The target was a bacterial terminase small subunit, or possibly one domain of it, and the binding site was a mostly helical surface with a loop alongside.

The target sequence was: MPESEGRQYLPSFAELVDRLTVDQIKEVLAPSGGGLIADEIRTLENDIDLIIDQQDVTLSARMLRKVIVIAQINLHIWHNKDQMQAEPDRYAELLTMAHQLNGIRNRIKNSLLDDSGDATDAARHTNTETDGLEGWDISL

The binder was a nanobody, which started as: EVQLVESGGGLVQPGRSLTLSCAASGFTVGDYAMGWYRQAPGKQRELVAAILNEFTIYADSVKGRFTISRDNAKNSIYLQMNSLRPEDTALYYCAAFDFNEILLYWGQGTQVTVSS

This is the structural model for those sequences.
């Protein structure tokens, strides 16, 4: 198996998990890519397993909760596009909400970087301002 | 490959104007939610303005002073910044939000400094 050599080309645990949640949504809601999405998911699963092993990541219930919230936020962002098309009178509100949700998502991804040992300044997201949208990360 | 290249930043006195440009490649700007973010030293990156289709949004702090626009022929967006204030000093980033991938792409940023 390729070992530490591949690590420098892999995104962080937080980025891979985030991408996995998006691909799960795409597999269910936008299946036109069919087998290509399923292949991508298998690759992400393998890469996540590699990082867990190589970095001795101890998965805790708290980390799992963060993943759950990321998945919920990504599903809301996914639906915002459809809502903007269906409700053009709310376009500015919904576009603003998508950016705010992305801010919360990034705060949680930064927290996962800390958990997985990938907490370098270069890996941290800086667009974490939510402009008043609160609640998704209460008690996290 | 998605690329965003900002330009037009500089040093200006309060009350003056600047126009920022962002040239996009690897996608059509009309297909993504395009925007400008800014980050002042020691602060988090904040949304300044965004445009998707015919609709625009602005942060409250810049409403009436800044205008985002899109030129599909040049595959570019712009930020016209009028009545600049010292608190507008920041590194300004062009951003493209792909709702299908739930992915936000960034440029490298262009510095705007407003001081007397």
């Amino acid at each position: 198996m390729p070992e530490s050599e591949g690590r420098q080309y892999l995104p962080s645990f937080a980025e891979l998990v985030d991408r996995l949640t998006v691909d799960q949504i795409k597999e269910v809601l936008a299946p036109s890519g069919g087998g290509l999405i399923a292949d991508e998911i298998r690759t992400l699963e393998n890469d996540i397993d590699l990082i867990i092993d190589q970095q001795d990541v101890t998965l805790s219930a708290r980390m799992l909760r963060k993943v759950i919230v990321i998945a919920q936020i990504n599903l809301h962002i996914w639906h915002n596009k459809d809502q903007m098309q269906a409700e053009p009178d709310r376009y500015a509100e919904l576009l603003t909400m998508a950016h705010q949700l992305n801010g919360i998502r990034n705060r949680i991804k930064n927290s996962l970087l800390d958990d997985s040992g990938d907490a370098t300044d270069a890996a941290r997201h800086t667009n974490t301002e939510t402009d008043g949208l609160e609640g998704w990360d209460i008690s996290l | 490959e998605v690329q965003l290249v900002e330009s037009g930043g500089g040093l200006v006195q309060p009350g003056r104007s600047l126009t920022l440009s962002c040239a996009a490649s690897g996608f059509t700007v009309g297909d993504y939610a395009m925007g400008w973010y800014r980050q002042a030293p020691g602060k988090q990156r904040e949304l300044v303005a965004a445009i998707l289709n015919e609709f625009t949004i602005y942060a409250d702090s810049v409403k009436g002073r800044f205008t985002i626009s899109r030129d599909n022929a040049k595959n570019s967006i712009y930020l016209q910044m009028n009545s600049l204030r010292p608190e507008d000093t920041a590194l300004y980033y062009c951003a493209a939000f792909d709702f299908n991938e739930i992915l936000l792409y960034w440029g490298q940023g262009t510095q705007v400094t407003v001081s007397s």

Residues are numbered sequentially along each chain, not by an antibody scheme. The target's helices offered nonpolar and aromatic side chains, including V22, I77, W78, Y91 and L95, mixed with polar H99, N102 and N106 and positively charged R19, K26, K81 and R105. The loop contributed H125 through E129. All structures and outcomes here came from computational predictions of the interface, not from measurements. Each mutant was built on, and compared with, the best design so far, called the working design.

With I57L and E101D together, the binder was predicted to hold the target less avidly. In CDR2, leucine at 57 still lay against target A92 and L95 but lost T96. In CDR3, the shorter aspartate kept both the salt bridge to target K26 and the backbone hydrogen bond to R19. The lost packing was a plausible cause, though neither mutation was tested alone.

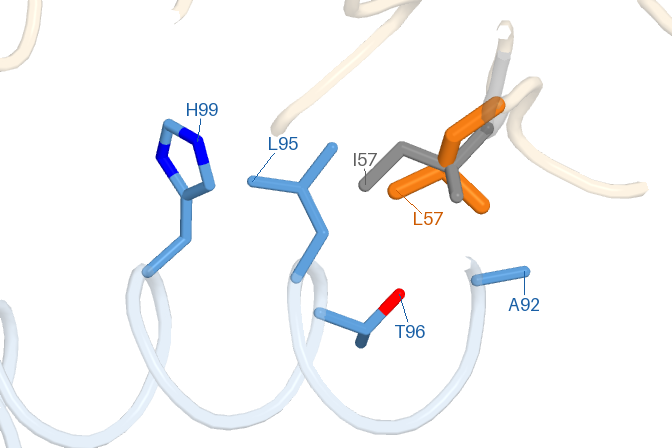
I57L beside target A92, L95, T96 and H99, with the old side chain gray, the new one orange and target residues blue. Only one of the repeated predictions is pictured each time, with dashes for its possible hydrogen bonds; only those that persist from model to model count as bonds in the text.

From what the model said, F55V likely enhanced binding. The phenylalanine in CDR2 had rested on target Y91 alone, whereas valine touched both Y91 and A92, suggesting that a compact side chain sat more comfortably against this helix. Although binder F99 lost contact with target M84, F55V joined the working design.

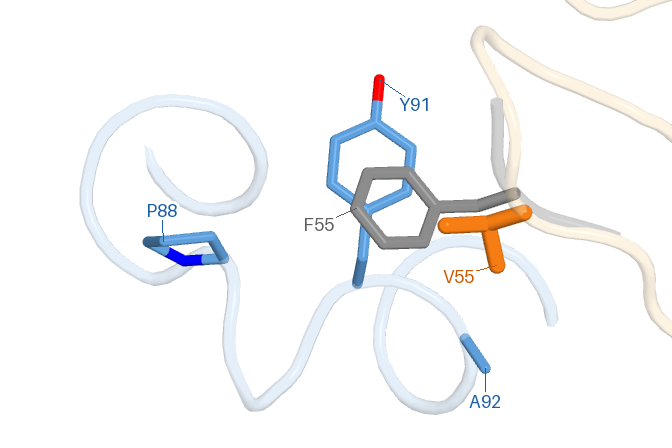
F55V with target P88, Y91 and A92.

The I102D mutant's predicted engagement with the target faded sharply. This CDR3 isoleucine had nestled among target V22, N74, I77, W78 and R105, with a backbone hydrogen bond to R105. The mutant could not be placed reliably, so its contacts were unknown, but burying a charge among largely nonpolar neighbors was probably costly.

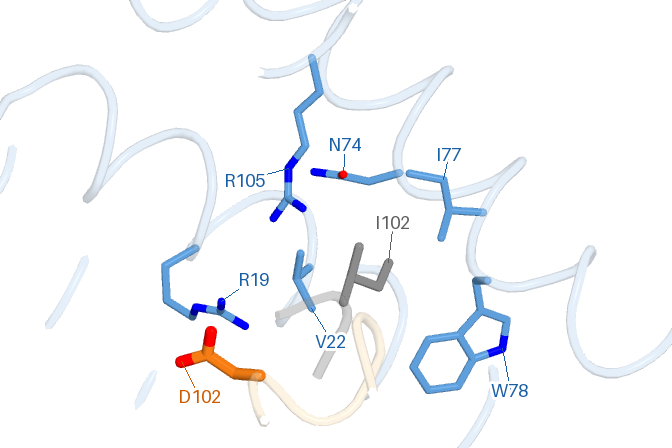
I102D laid onto the earlier design's pose, among target R19, V22, N74, I77, W78 and R105.

With E101W, the binder was expected to bind far less avidly. In the working design, the glutamate formed salt bridges with target R19 and K26, which a bulky, neutral tryptophan could not supply. That loss offered a likely explanation, although there was again no trustworthy structure to inspect.

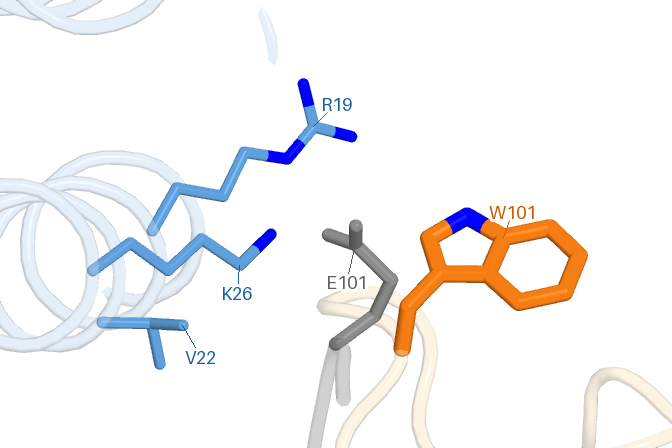
E101W near target R19, V22 and K26.

According to the model, I57V likely diminished binding. Isoleucine had spanned target A92, L95 and T96, while valine, one carbon smaller, reached only A92. The position seemed to need isoleucine's full reach and shape.

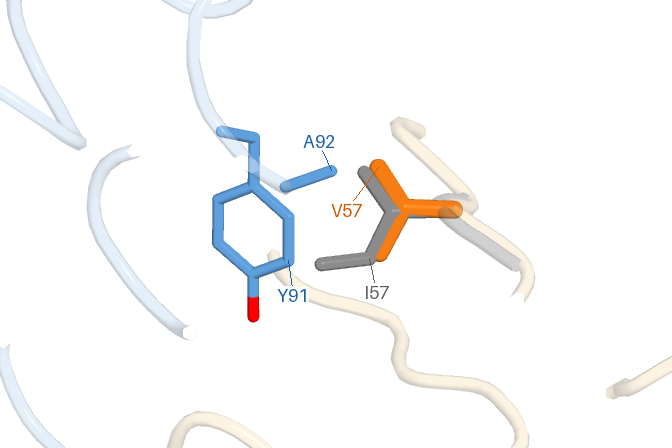
I57V beside target Y91 and A92, with the old binder laid onto the new pose.

The I102N mutant's computed engagement fell steeply. Asparagine kept the packing against target V22 and I77 and the backbone bond to R105, and it formed hydrogen bonds to N74. However, it no longer packed against W78 or R105, and binder E101 lost its backbone bond to target R19. New polar bonds apparently could not replace a snug nonpolar fit.

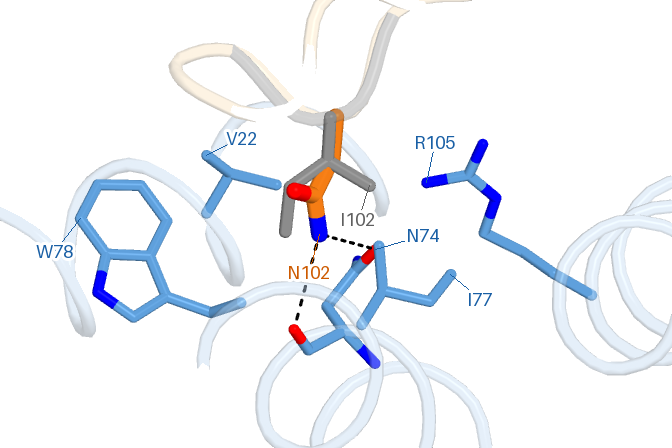
I102N among target V22, N74, I77, W78 and R105.

With L52V in CDR2, the binder's predicted grip weakened. Valine touched target Y91 and L95, just as leucine had. Elsewhere, binder F99 gained contact with target M84 and L95, while binder R45 stopped packing against target T126. These mixed shifts did not clearly explain the result.

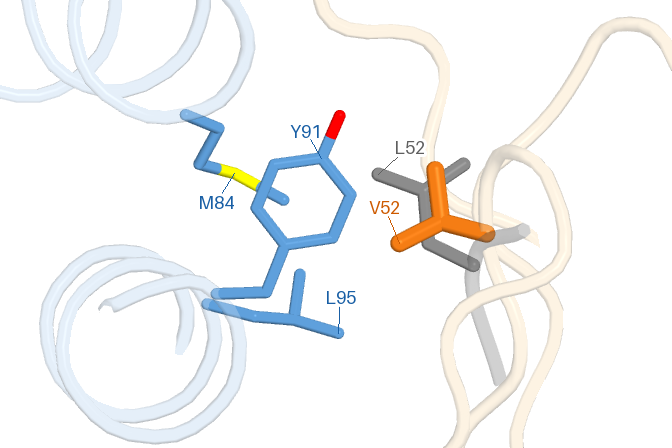
L52V with target M84, Y91 and L95.

The model indicated that A33W likely reduced binding a great deal. The small CDR1 alanine had only grazed target L95, and tryptophan pressed against it. The added contact did not account for the decline, though so large a ring may have been hard to accommodate.

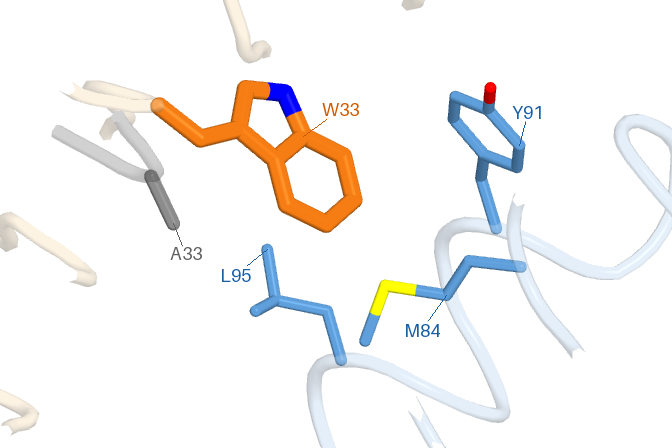
A33W near target M84, Y91 and L95.

The N53L mutant's engagement was predicted to fade. This CDR2 asparagine had made a hydrogen bond to target Y91, which leucine replaced with nonpolar contact. Even with binder F99 regaining target M84, the exchange was unfavorable, suggesting that the hydrogen bond was worth more than the packing.

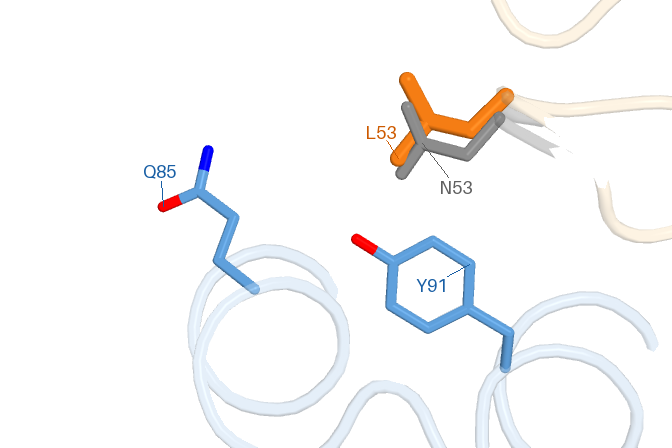
N53L beside target Q85 and Y91.

With E101Y, the modelled binder held the target far less avidly. Tyrosine merely brushed target K26, giving up both of glutamate's salt bridges and its backbone bond to R19. Taken with the tryptophan result, this pointed to a need for negative charge opposite these basic residues.

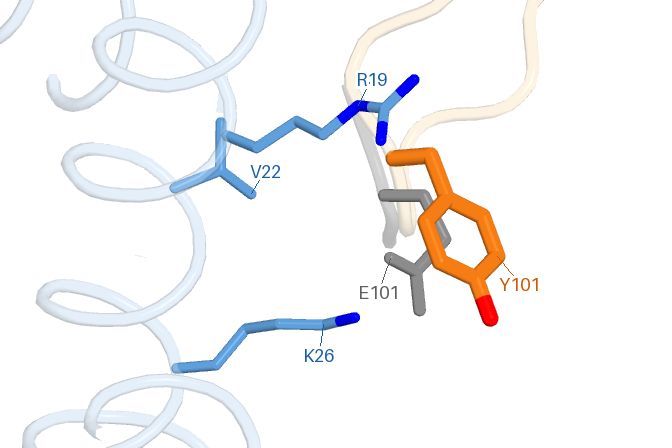
E101Y with target R19, V22 and K26.

From what the model said, N53K combined with F97Y likely diminished binding. Lysine lost the hydrogen bond to target Y91 and found no stable partner. In CDR3, tyrosine kept phenylalanine's contact with target I77 and added L95 and A98. Meanwhile, binder F99 lost target I77, and binder E101 lost its backbone bond to R19. The decline could not be assigned to either mutation alone.

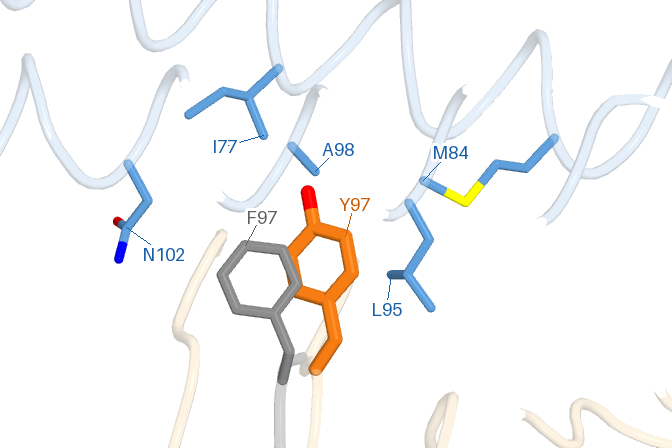
F97Y among target I77, M84, L95, A98 and N102.

The A33Y mutant's predicted engagement weakened. Like tryptophan, tyrosine leaned on target L95, which alanine had scarcely reached. Binder F99 gained target M84, but binder Y37 lost target N127 and binder I57 lost target T96. A large ring here may have nudged other parts of the interface out of place.

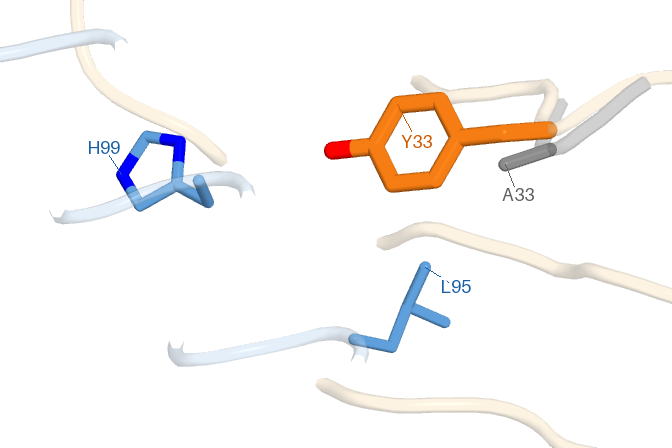
A33Y beside target L95 and H99.

With A33S and L104E together, the binder was expected to bind more avidly. Serine traded alanine's faint contact with target L95 for a hydrogen bond to H99. In CDR3, leucine had only skimmed target N102 and N127, whereas glutamate formed hydrogen bonds to N102, N106 and H125. Binder A50 also gained contact with target H99, as did binder L103 with target R19. Both new side chains seemed suited to their polar partners, and both entered the working design, their separate contributions unknown.

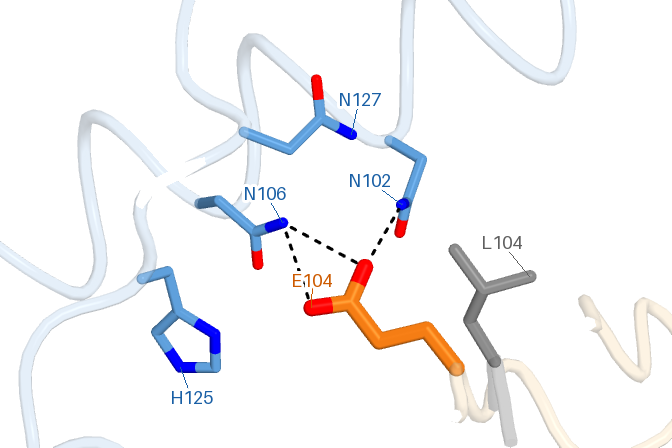
L104E with target N102, N106, H125 and N127.

By the model's account, pairing L52V with F99Y likely weakened binding severely. Binder L52 had rested against target Y91 and L95, and F99, in CDR3, against target A98 and H99. No dependable arrangement emerged for the mutant. L52V had already been unfavorable on an earlier design, and tyrosine's extra hydroxyl may have added to the trouble, but its effect was not isolated.

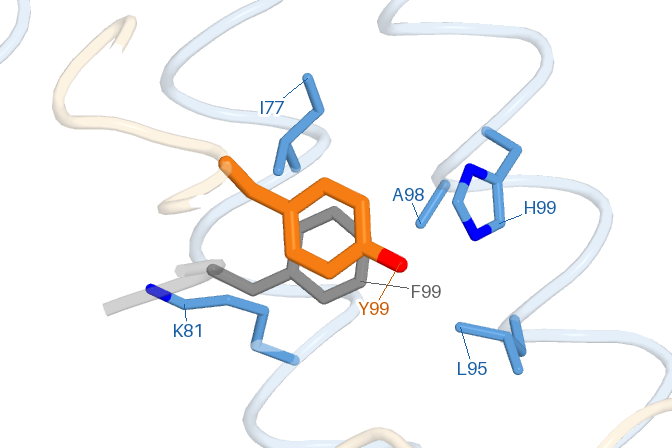
F99Y near target I77, K81, L95, A98 and H99.

The L52D mutant's computed engagement intensified. Aspartate preserved leucine's contacts with target Y91 and L95 and added a hydrogen bond to Y91. Neither leucine's side chain nor valine's could offer that bond, which may explain the advantage. Elsewhere, binder Y37 gained packing against target H99, and binder F99 gained contact with target N102 and a backbone bond to R105. In exchange, binder S33 lost its bond to target H99, and binder R45 its packing against target T126 and N127. L52D was carried forward.

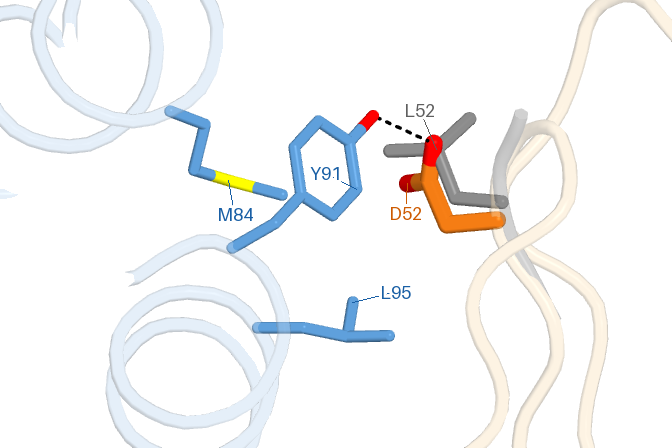
L52D beside target M84, Y91 and L95.

With D98M and F99L in CDR3, the binder was predicted to bind less avidly. Aspartate had lightly touched target K81, and methionine made no lasting contact. Leucine kept phenylalanine's contacts with target A98, N102 and R105 but lost H99. Binder A50 also lost target H99, although binder R45 regained packing against target T126. Thinner coverage of the histidine may have mattered, but the two mutations could not be separated.

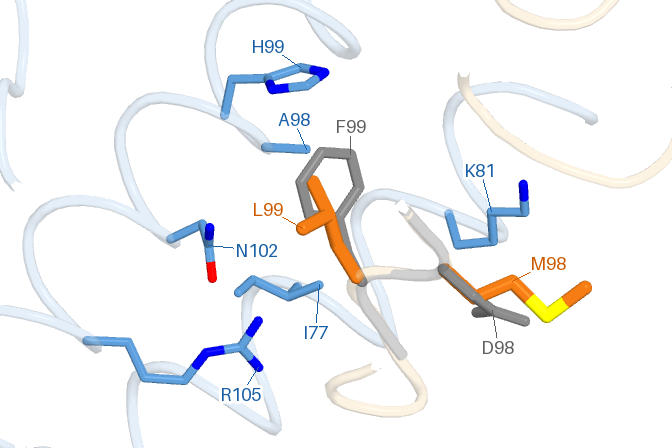
F99L and D98M with target I77, K81, A98, H99, N102 and R105.

The best design overall carried A33S, L52D, F55V and L104E. It ranked far above the start in predicted binding, and its interface was modelled with confidence.

Its sequence was: EVQLVESGGGLVQPGRSLTLSCAASGFTVGDYSMGWYRQAPGKQRELVAAIDNEVTIYADSVKGRFTISRDNAKNSIYLQMNSLRPEDTALYYCAAFDFNEILEYWGQGTQVTVSS

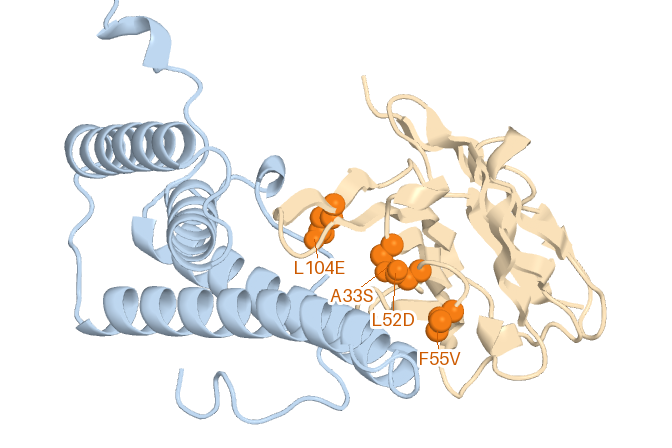
The whole final complex, with the target pale blue, the binder pale orange and side chains that differ from the start as orange spheres.

In the binder's CDR3, the predictions favored a nonpolar anchor flanked by acids. Binder I102 ended up against target D18, R19, V22 and R105, while binder E101 paired with target K26 and bonded through its backbone to R19. Binder E104, favored together with S33, formed hydrogen bonds to target N102 and N106. Phenylalanines at binder 97 and 99 covered target H99, though they were only ever changed alongside other mutations.

In CDR2, the predictions favored short hydrogen-bonding side chains, D52 and N53, facing target Y91, with a compact V55 beside them and I57 spanning target A92, L95 and T96. The untested framework contributed too, with Y37 and L47 meeting target H99, and R45 and W106 meeting the target's loop.

The predictions argued most strongly against polar replacements at binder 102, aromatic rings in place of the acid at 101, tryptophan at 33 and the L52V and F99Y pair. They also disfavored tyrosine at 33, valine at 52 or 57, and giving up the hydrogen bond at 53. On this surface, matching each side chain's size and chemistry to its neighbors appeared to matter more than adding bulk.